Student: A glutamate on one of the target's strands faces a pair of antibody arginines in the starting complex. The target is a peptidase domain protein from Methanomicrobiaceae, and the binder is an antibody Fv.

Target sequence: MITCTASAQIIEEKNGYIVRSGYDVEEETGVLSMNSLASSLYSIRQGDINYHSNYVSSGKTLITYDVDWGDSDNDLGLQVVTPDGTYLGYYHDSIDGSTDGRIYLEISNPGDLSSGSWKGRVRGYSVSGTEYYDWEVIAA

Starting binder: VH: QVQLVQSGAEVKKPGSSVKVSCKASGGDFTLYRYHWVRQAPGQGLEWIGRINPIVGFTNYNQKFKGRATITADKSTSTAYMELSSLRSEDTAVYYCARGLDGAHFLLEYWGQGTLVTVSS VL: QIQLTQSPSSLSASVGDRVTITCSASSSIVAVYWYQQKPGKAPKAWIYYTDRLESGVPSRFSGSGSGTDYTLTISSLQPEDFATYYCQQHSNNVFTFGGGTKVEIK

A model of the two together, with the target as the first chain:
Amino acid sequence: MITCTASAQIIEEKNGYIVRSGYDVEEETGVLSMNSLASSLYSIRQGDINYHSNYVSSGKTLITYDVDWGDSDNDLGLQVVTPDGTYLGYYHDSIDGSTDGRIYLEISNPGDLSSGSWKGRVRGYSVSGTEYYDWEVIAA
Amino acid sequence: QVQLVQSGAEVKKPGSSVKVSCKASGGDFTLYRYHWVRQAPGQGLEWIGRINPIVGFTNYNQKFKGRATITADKSTSTAYMELSSLRSEDTAVYYCARGLDGAHFLLEYWGQGTLVTVSS
Amino acid sequence: QIQLTQSPSSLSASVGDRVTITCSASSSIVAVYWYQQKPGKAPKAWIYYTDRLESGVPSRFSGSGSGTDYTLTISSLQPEDFATYYCQQHSNNVFTFGGGTKVEIK
């Protein structure tokens, strides 16, 4: 019997931030409506960088980024820049051991996350023609 | 193989509420987004909202804000949609749908639909 | 909120005809999705990201467009193509369906 349970795995610790790939099954809080930041569809071509910015109010302890293009033939990367100037990434879909065309990150800090503008940069590292990705950012 | 199985048809009176369930199988429930879409008789498709079951985050069509509540139960791999203050114009088939990997917003898998009839 | 307007709302055509269905957005969008629905059945995903066919969709179907104007084309209509076709988009947290185009075979 194959279990499909994904476990969050720490992929970077920097300046107090803990970056996990995958989801933490212990996350059960219903604090979802407090700072719903964005979801939308975007396009990207070879070598492009798309810039995303989302404001996070004080008192948040978790921010998630979900970048999903579904096509393992193309390679997109995600960099996150915190309000206090910490650069995280670039991350690729291979960070969870699977090239499924999806980057899912959970970013936390033992204290509260920095309040202010959280920047996400999606870069087309290897793209044939035009690729599309679904973008979802949530702070809780 | 992905399967979305919805609860059975309901007949409701105006002013009451209905809660429709959608049991998912064929994958890790938390990796996908679950949508609710309705279709009144002879009419088109109307998106109600969606849920991200990892954190329970929901988005709603503005038309249904205040009346629709979408929830998910990770332990049973089941999504729910509750619609309150029912009116006759809420008579419709209610579908749940799941996004495909790499295109969360493409509604690849659909449940069989649940007919909700609102009449006095 | 972006609205999608499909035209025509219905059409009748003969087997072998070229059929074009349009989907116009109230403001610029990135891409559209297309769904086929037959009477009494749930919709089926048909075309995603404007011009990419779902697995099993016949090559006589194609999609195109950008900005506010998108089309689904059936190059040589077949009896099994009788259905209602819907376009859909996602932006700014919201999903929107077009009103549908019913295609009838003479």

How should I read the comparisons?

Tutor: Structures and binding outcomes alike are computed, with no experiment behind them. Numbering runs sequentially along each chain. Binder residues are marked heavy or light, and the rest are the target's.

Student: True or false: heavy R33H with heavy G102I changes binding very little from the start.

Tutor: False; predicted binding deteriorates sharply. Heavy Arg33 in CDR-H1 forms salt bridges with Asp66 and that glutamate, Glu136, while heavy Gly102 in CDR-H3 hydrogen-bonds through its backbone to Asp68 and Gly70. The variant cannot be placed reliably. Lost charge or a crowded loop could be responsible.

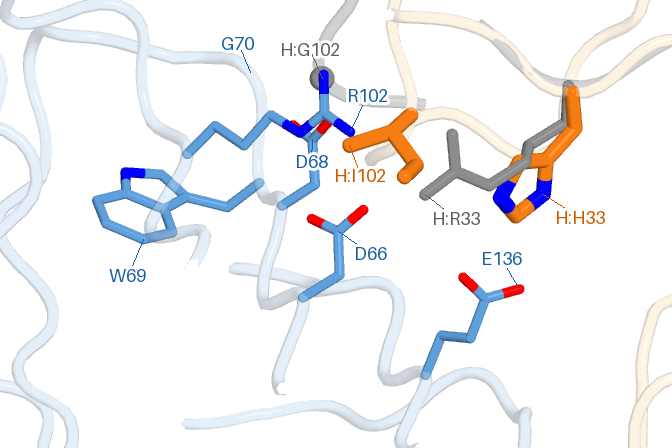
Heavy R33H and G102I overlaid on the earlier pose near target Asp66, Asp68, Gly70 and Glu136, with old side chains gray, new ones orange and target residues blue. Throughout, dashed lines are the polar contacts of just the one model drawn; the text counts only contacts that most of the models share.

Student: How does heavy R33Y alone stack up against the start?

Tutor: Far behind it in predicted binding, with no dependable docking. Tyrosine cannot replace the salt bridges, and histidine is mostly neutral too, so this acidic patch seems to need a positive charge.

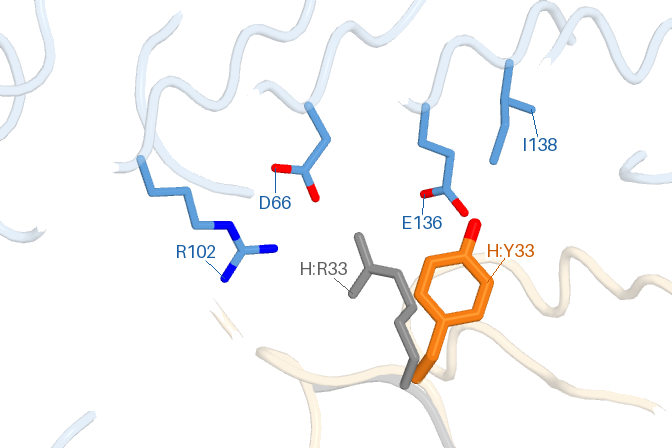
Heavy R33Y overlaid on the earlier pose near target Asp66, Arg102 and Glu136.

Student: Light R52S with light H90T: keep or toss?

Tutor: Toss; modelled binding worsens greatly, and the pose becomes uncertain. Light Arg52 in CDR-L2 pairs with Glu131 and bonds to the Thr130 backbone. Light His90 in CDR-L3 bonds to Ser39 and rests against Ser40. The shorter replacements may not reach, though this step cannot apportion blame.

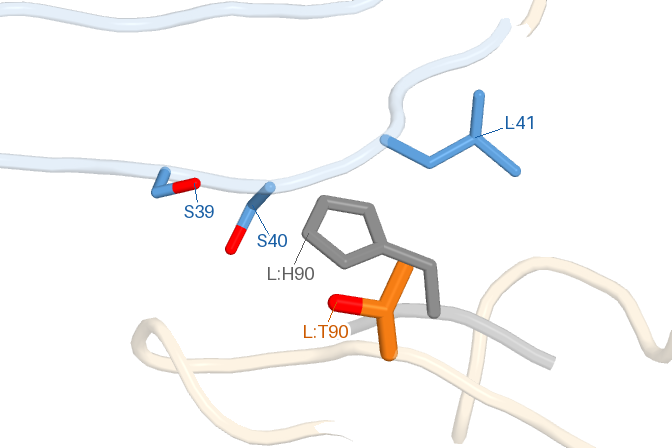
Light H90T beside target Ser39, Ser40 and Leu41.

Student: Rank heavy L31I against the start: which binds more strongly?

Tutor: The variant is predicted to be stronger and becomes the running best. This CDR-H1 position still touches Tyr23 and bonds through its backbone to target Arg102. Elsewhere, light Asn92 gains backbone bonds to Ser39 and Ser40 while other contacts lapse. The local contacts don't explain the gain.

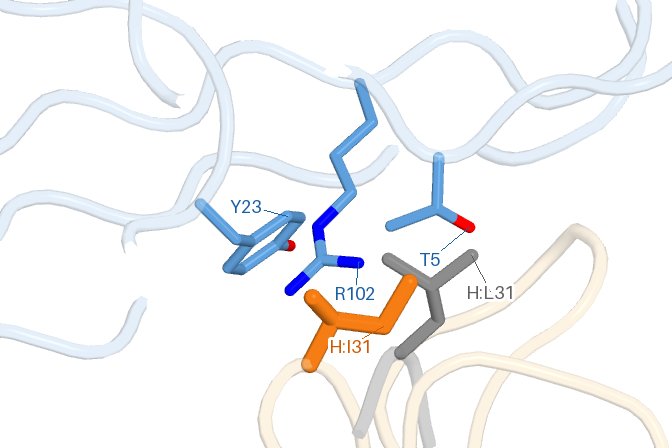
Heavy L31I beside target Tyr23 and Arg102.

Student: Is heavy N52F with heavy I54R positive, negative or null for affinity?

Tutor: Positive, the prediction says, and both carry forward. In CDR-H2, heavy Phe52 keeps the asparagine's contact with Ile138 and adds Tyr104. Heavy Arg54 trades the isoleucine's contact with Tyr23 for a salt bridge to Glu106 and a bond to the Val25 backbone. A ring suits nonpolar neighbours and arginine suits an acid, so either could help.

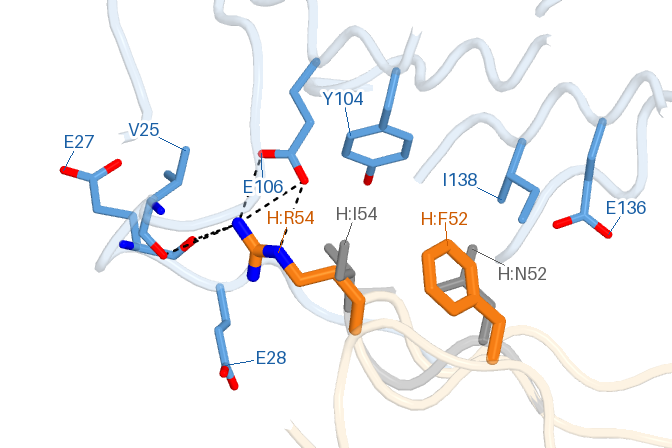
Heavy N52F and I54R among target Val25, Tyr104, Glu106 and Ile138.

Student: Would light V30W with light R52Y disrupt binding?

Tutor: Yes, predicted binding is severely disrupted, leaving no trustworthy pose. Light Val30 in CDR-L1 nestles among Leu41, Tyr42, Ser43 and Tyr132, where tryptophan may not fit. Light Tyr52 also lacks the charge that pairs with Glu131. Either could do the damage.

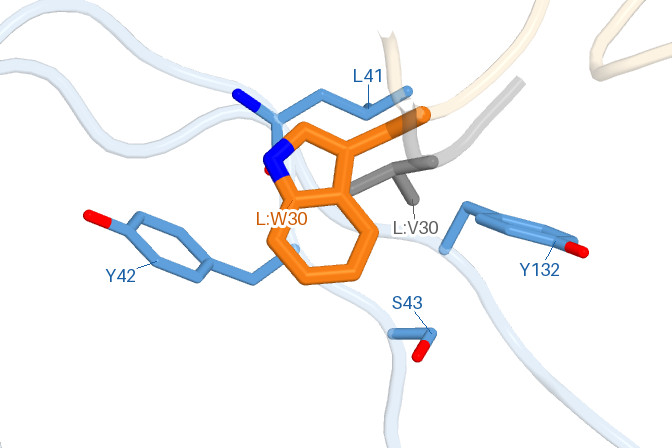
Light V30W among target Leu41, Tyr42, Ser43 and Tyr132.

Student: True or false: compared with the running best, heavy R54L changes binding very little.

Tutor: False; computed binding deteriorates. Leucine leans on Tyr23, as the earlier isoleucine does, but forfeits the links to Glu106 and Val25. Those polar interactions appear to be worth more than nonpolar contact alone.

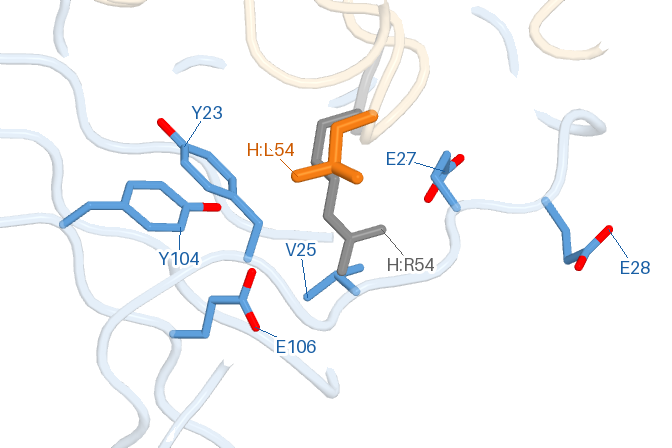
Heavy R54L near target Tyr23, Val25 and Glu106.

Student: How does light N93K stack up against the running best?

Tutor: Behind it in predicted binding. This CDR-L3 position keeps its backbone pairing with Ser39, but its side-chain bond moves from the Ser39 backbone to that of Ser36. Heavy Val55 also loses touch with Ile138. The long, charged lysine may sit awkwardly along this stretch.

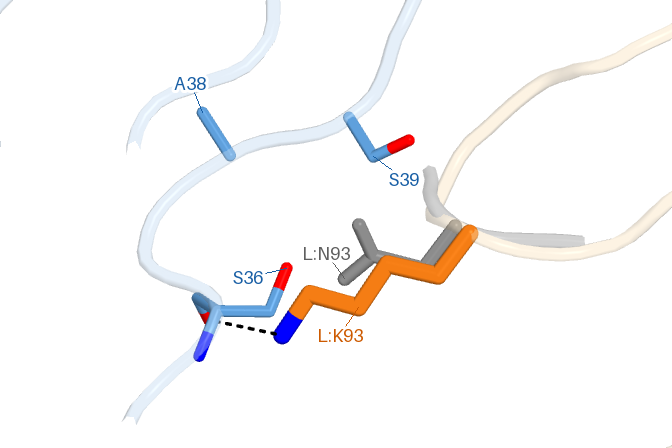
Light N93K beside target Ser36, Ala38 and Ser39.

Student: Light N93S: keep or toss?

Tutor: Either; predicted binding is essentially unaffected, and the asparagine stays. Serine retains only the backbone pairing with Ser39, which suggests that the asparagine's side-chain contacts are dispensable.

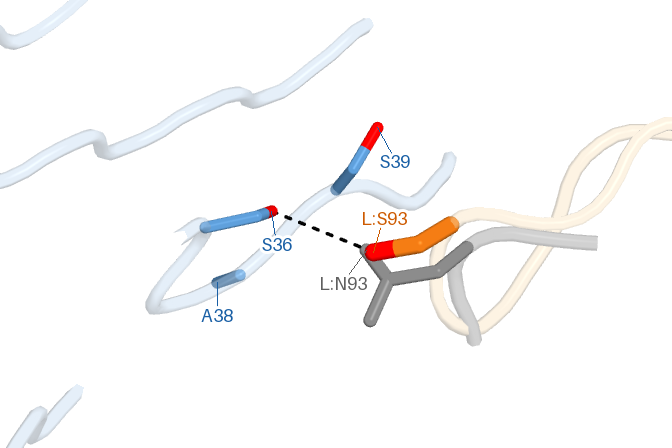
Light N93S beside target Ser36, Ala38 and Ser39.

Student: Which binds more strongly, heavy D101L or the running best?

Tutor: Neither; they look equivalent in the prediction, so the aspartate stays. Heavy Asp101 in CDR-H3 pairs with target Arg102 but lies near the like-charged Asp68. Leucine only grazes them, and light Tyr49 loses its bond to the Asp68 backbone. Lost attraction and relieved repulsion may cancel.

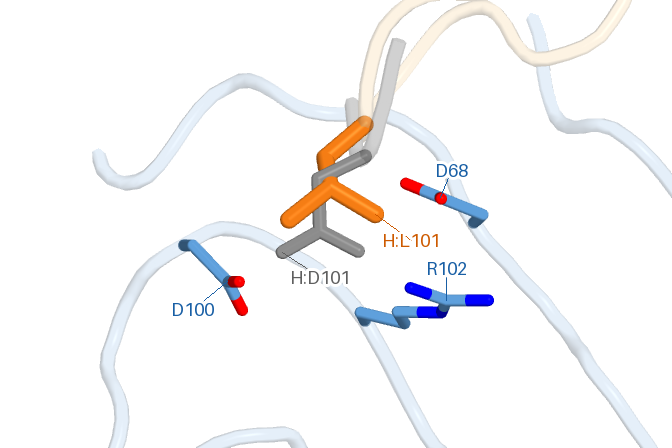
Heavy D101L near target Asp68, Asp100 and Arg102.

Student: Rate heavy D28T with heavy F57A as positive, negative or null for affinity.

Tutor: Positive, as modelled, making this the running best. Heavy position 28 in CDR-H1 has no lasting target contact either way. Heavy Ala57 in CDR-H2 keeps Ile138 but gives up the ring's contacts with Met34 and Ser36. Meanwhile heavy Asn59 reaches Leu37, heavy Phe105 reaches Ser39, and heavy Arg54 bonds to the Asp24 backbone. Less bulk may let the neighbours settle, but neither substitution is tested alone.

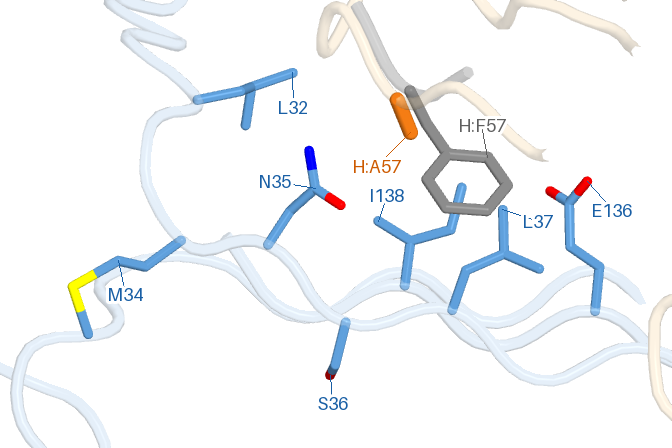
Heavy F57A near target Met34, Ser36, Leu37 and Ile138.

Student: Would heavy I31L with light A31W disrupt binding?

Tutor: Yes, the expected loss is large, and no convincing complex emerges. Heavy Ile31 touches Tyr23, as leucine does in the well-defined starting complex. Suspicion therefore falls on light Ala31 in CDR-L1, which sits against Tyr132 with perhaps no room for tryptophan, though this step doesn't isolate it.

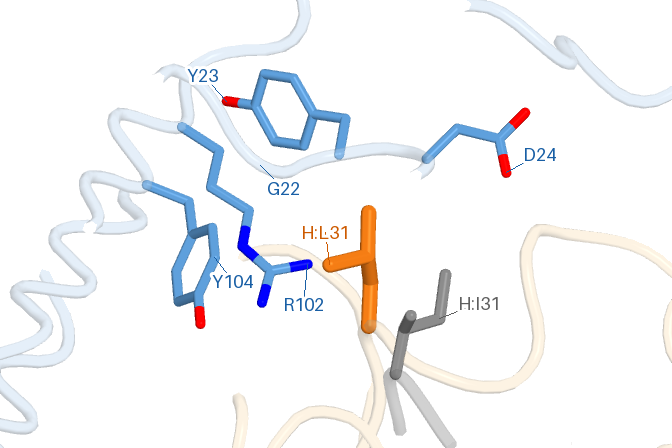
Heavy I31L near target Tyr23, Arg102 and Tyr104.

Student: True or false: heavy R50V with heavy A57I changes binding very little.

Tutor: False; predicted binding falls steeply. Heavy Arg50 in CDR-H2 pairs with Glu136 and bonds to Ser39, whereas valine holds on to nothing. Heavy Ile57 adds contacts from Met34 to Ser36, but heavy Asn59 leaves Leu37 and heavy Phe105 leaves Ser39 and Ser40. Both lost charge and restored bulk are plausible causes.

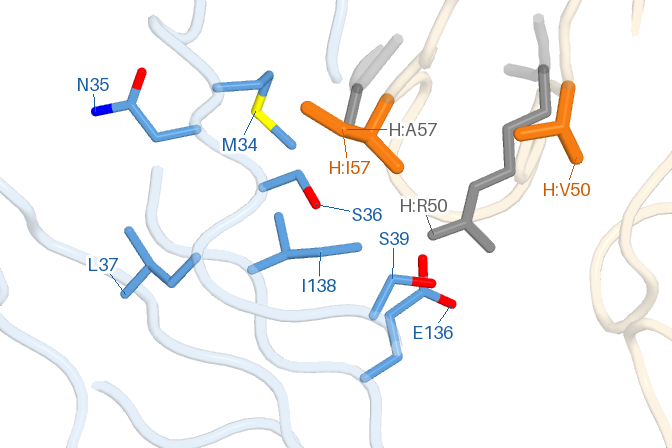
Heavy R50V and A57I near target Met34, Ser36, Ser39, Glu136 and Ile138.

Student: How does light R52H with light N92T compare with the running best?

Tutor: It falls behind in computed binding. Light His52 loses the arginine's hold on Thr130 and Glu131. Light Thr92 in CDR-L3 keeps the backbone pairing with Ser39 but drops the bond to Ser40. Either loss could matter.

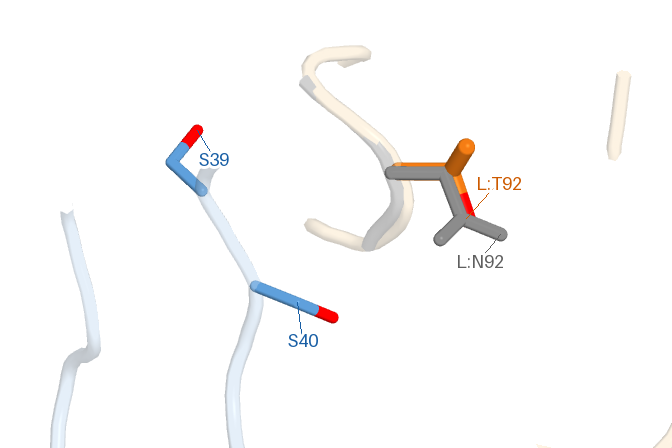
Light N92T beside target Ser39 and Ser40.

Student: Heavy F105Y with light Y49D: keep or toss?

Tutor: Toss; predicted binding is far worse, and the placement is unreliable. Light Tyr49 in CDR-L2 lies against Leu41, Trp69 and Tyr132 and bonds to Asp134 and the Asp68 backbone. Aspartate removes that ring and would put negative charge near Asp134. Heavy Phe105 in CDR-H3 meets Ser39, Ser40 and Asp134, where an added hydroxyl might also crowd.

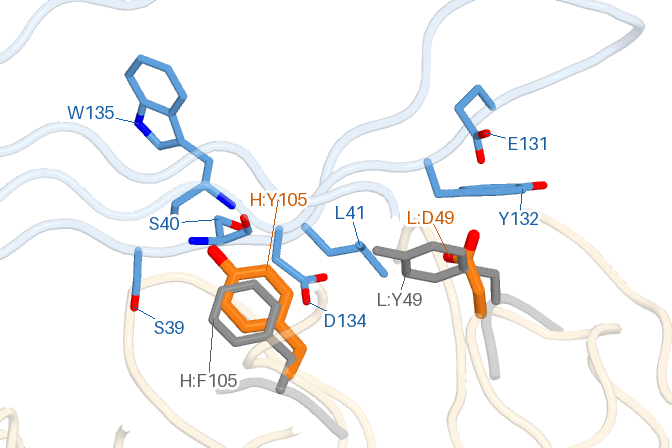
Heavy F105Y and light Y49D overlaid on the earlier pose near target Ser39, Leu41, Tyr132 and Asp134.

Student: Rank light R52Y alone against the running best.

Tutor: The running best is predicted to bind much more strongly. Tyrosine merely brushes Thr130, losing the bond to its backbone and the Glu131 salt bridge, and heavy-chain contacts with Leu37, Ser39 and Ser40 vanish too. Every variant replacing light Arg52 fares worse, so its charge and reach probably matter.

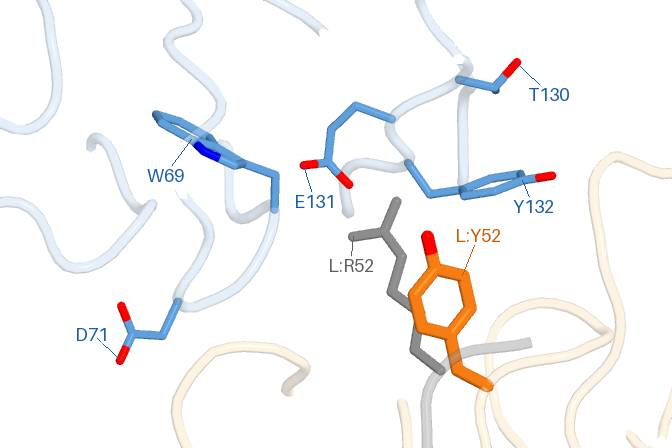
Light R52Y near target Thr130, Glu131 and Tyr132.

Student: Is heavy A103S with light H90F positive, negative or null?

Tutor: Negative, going by predicted affinity. Heavy Ser103 in CDR-H3 bonds to Asp68 and Asp134, where alanine only skims Asp68. Light Phe90 still covers Ser39 and Ser40 but cannot make histidine's hydrogen bonds. Light Tyr33 also loses its bond to Asp134, and light Tyr49 leaves Trp69. The losses seem to outweigh the gains, though the substitutions' effects can't be separated.

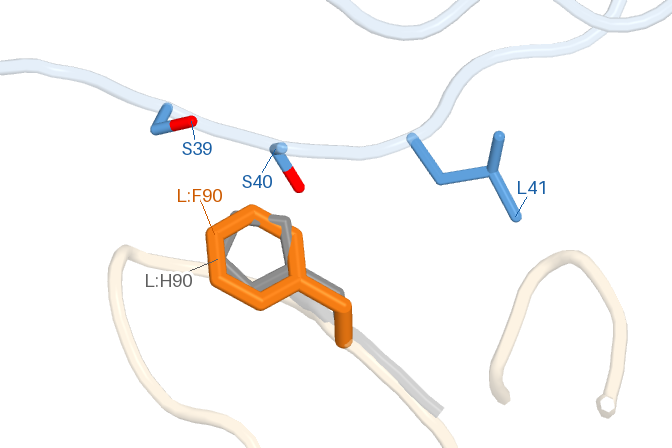
Light H90F beside target Ser39, Ser40 and Leu41.

Student: Which design is best overall?

Tutor: The one carrying heavy D28T, L31I, N52F, I54R and F57A, with the light chain unchanged. Its predicted binding is far better than the start's, and its interface is modelled with confidence.

Final binder: VH: QVQLVQSGAEVKKPGSSVKVSCKASGGTFTIYRYHWVRQAPGQGLEWIGRIFPRVGATNYNQKFKGRATITADKSTSTAYMELSSLRSEDTAVYYCARGLDGAHFLLEYWGQGTLVTVSS VL: QIQLTQSPSSLSASVGDRVTITCSASSSIVAVYWYQQKPGKAPKAWIYYTDRLESGVPSRFSGSGSGTDYTLTISSLQPEDFATYYCQQHSNNVFTFGGGTKVEIK

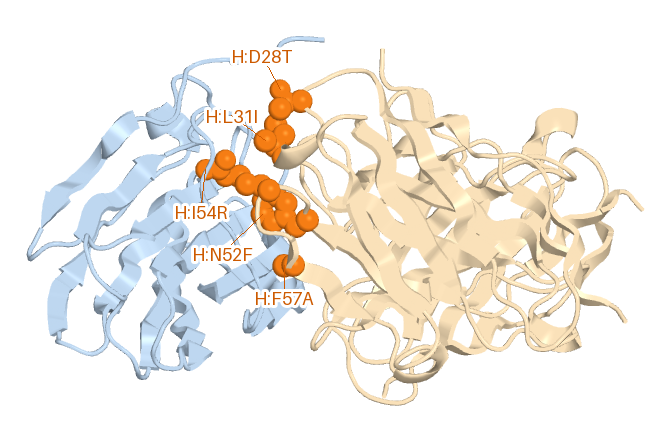
The whole final complex, with the target pale blue, the binder pale orange and side chains that differ from the start as orange spheres.

Student: So what does this target want from a binder?

Tutor: The predictions favor arginines facing its acids: heavy Arg33 at Asp66 and Glu136, heavy Arg54 at Glu106, and light Arg52 at Glu131. Heavy Arg50 at Glu136 probably belongs with them, though its evidence comes from a paired step.

Around those charges, they favor isoleucine at heavy 31 against Tyr23. Paired steps also point to aromatic rings at heavy 52, heavy 105 and light 49, compact side chains at light 30, light 31 and heavy 57, and a hydrogen-bonding histidine at light 90 beside Ser39. Light 93 tolerates serine, and heavy 101 tolerates leucine.

They argue against removing those arginines, putting lysine at light 93 and, less certainly, crowding Tyr132 with tryptophan or placing an acid beside Asp134.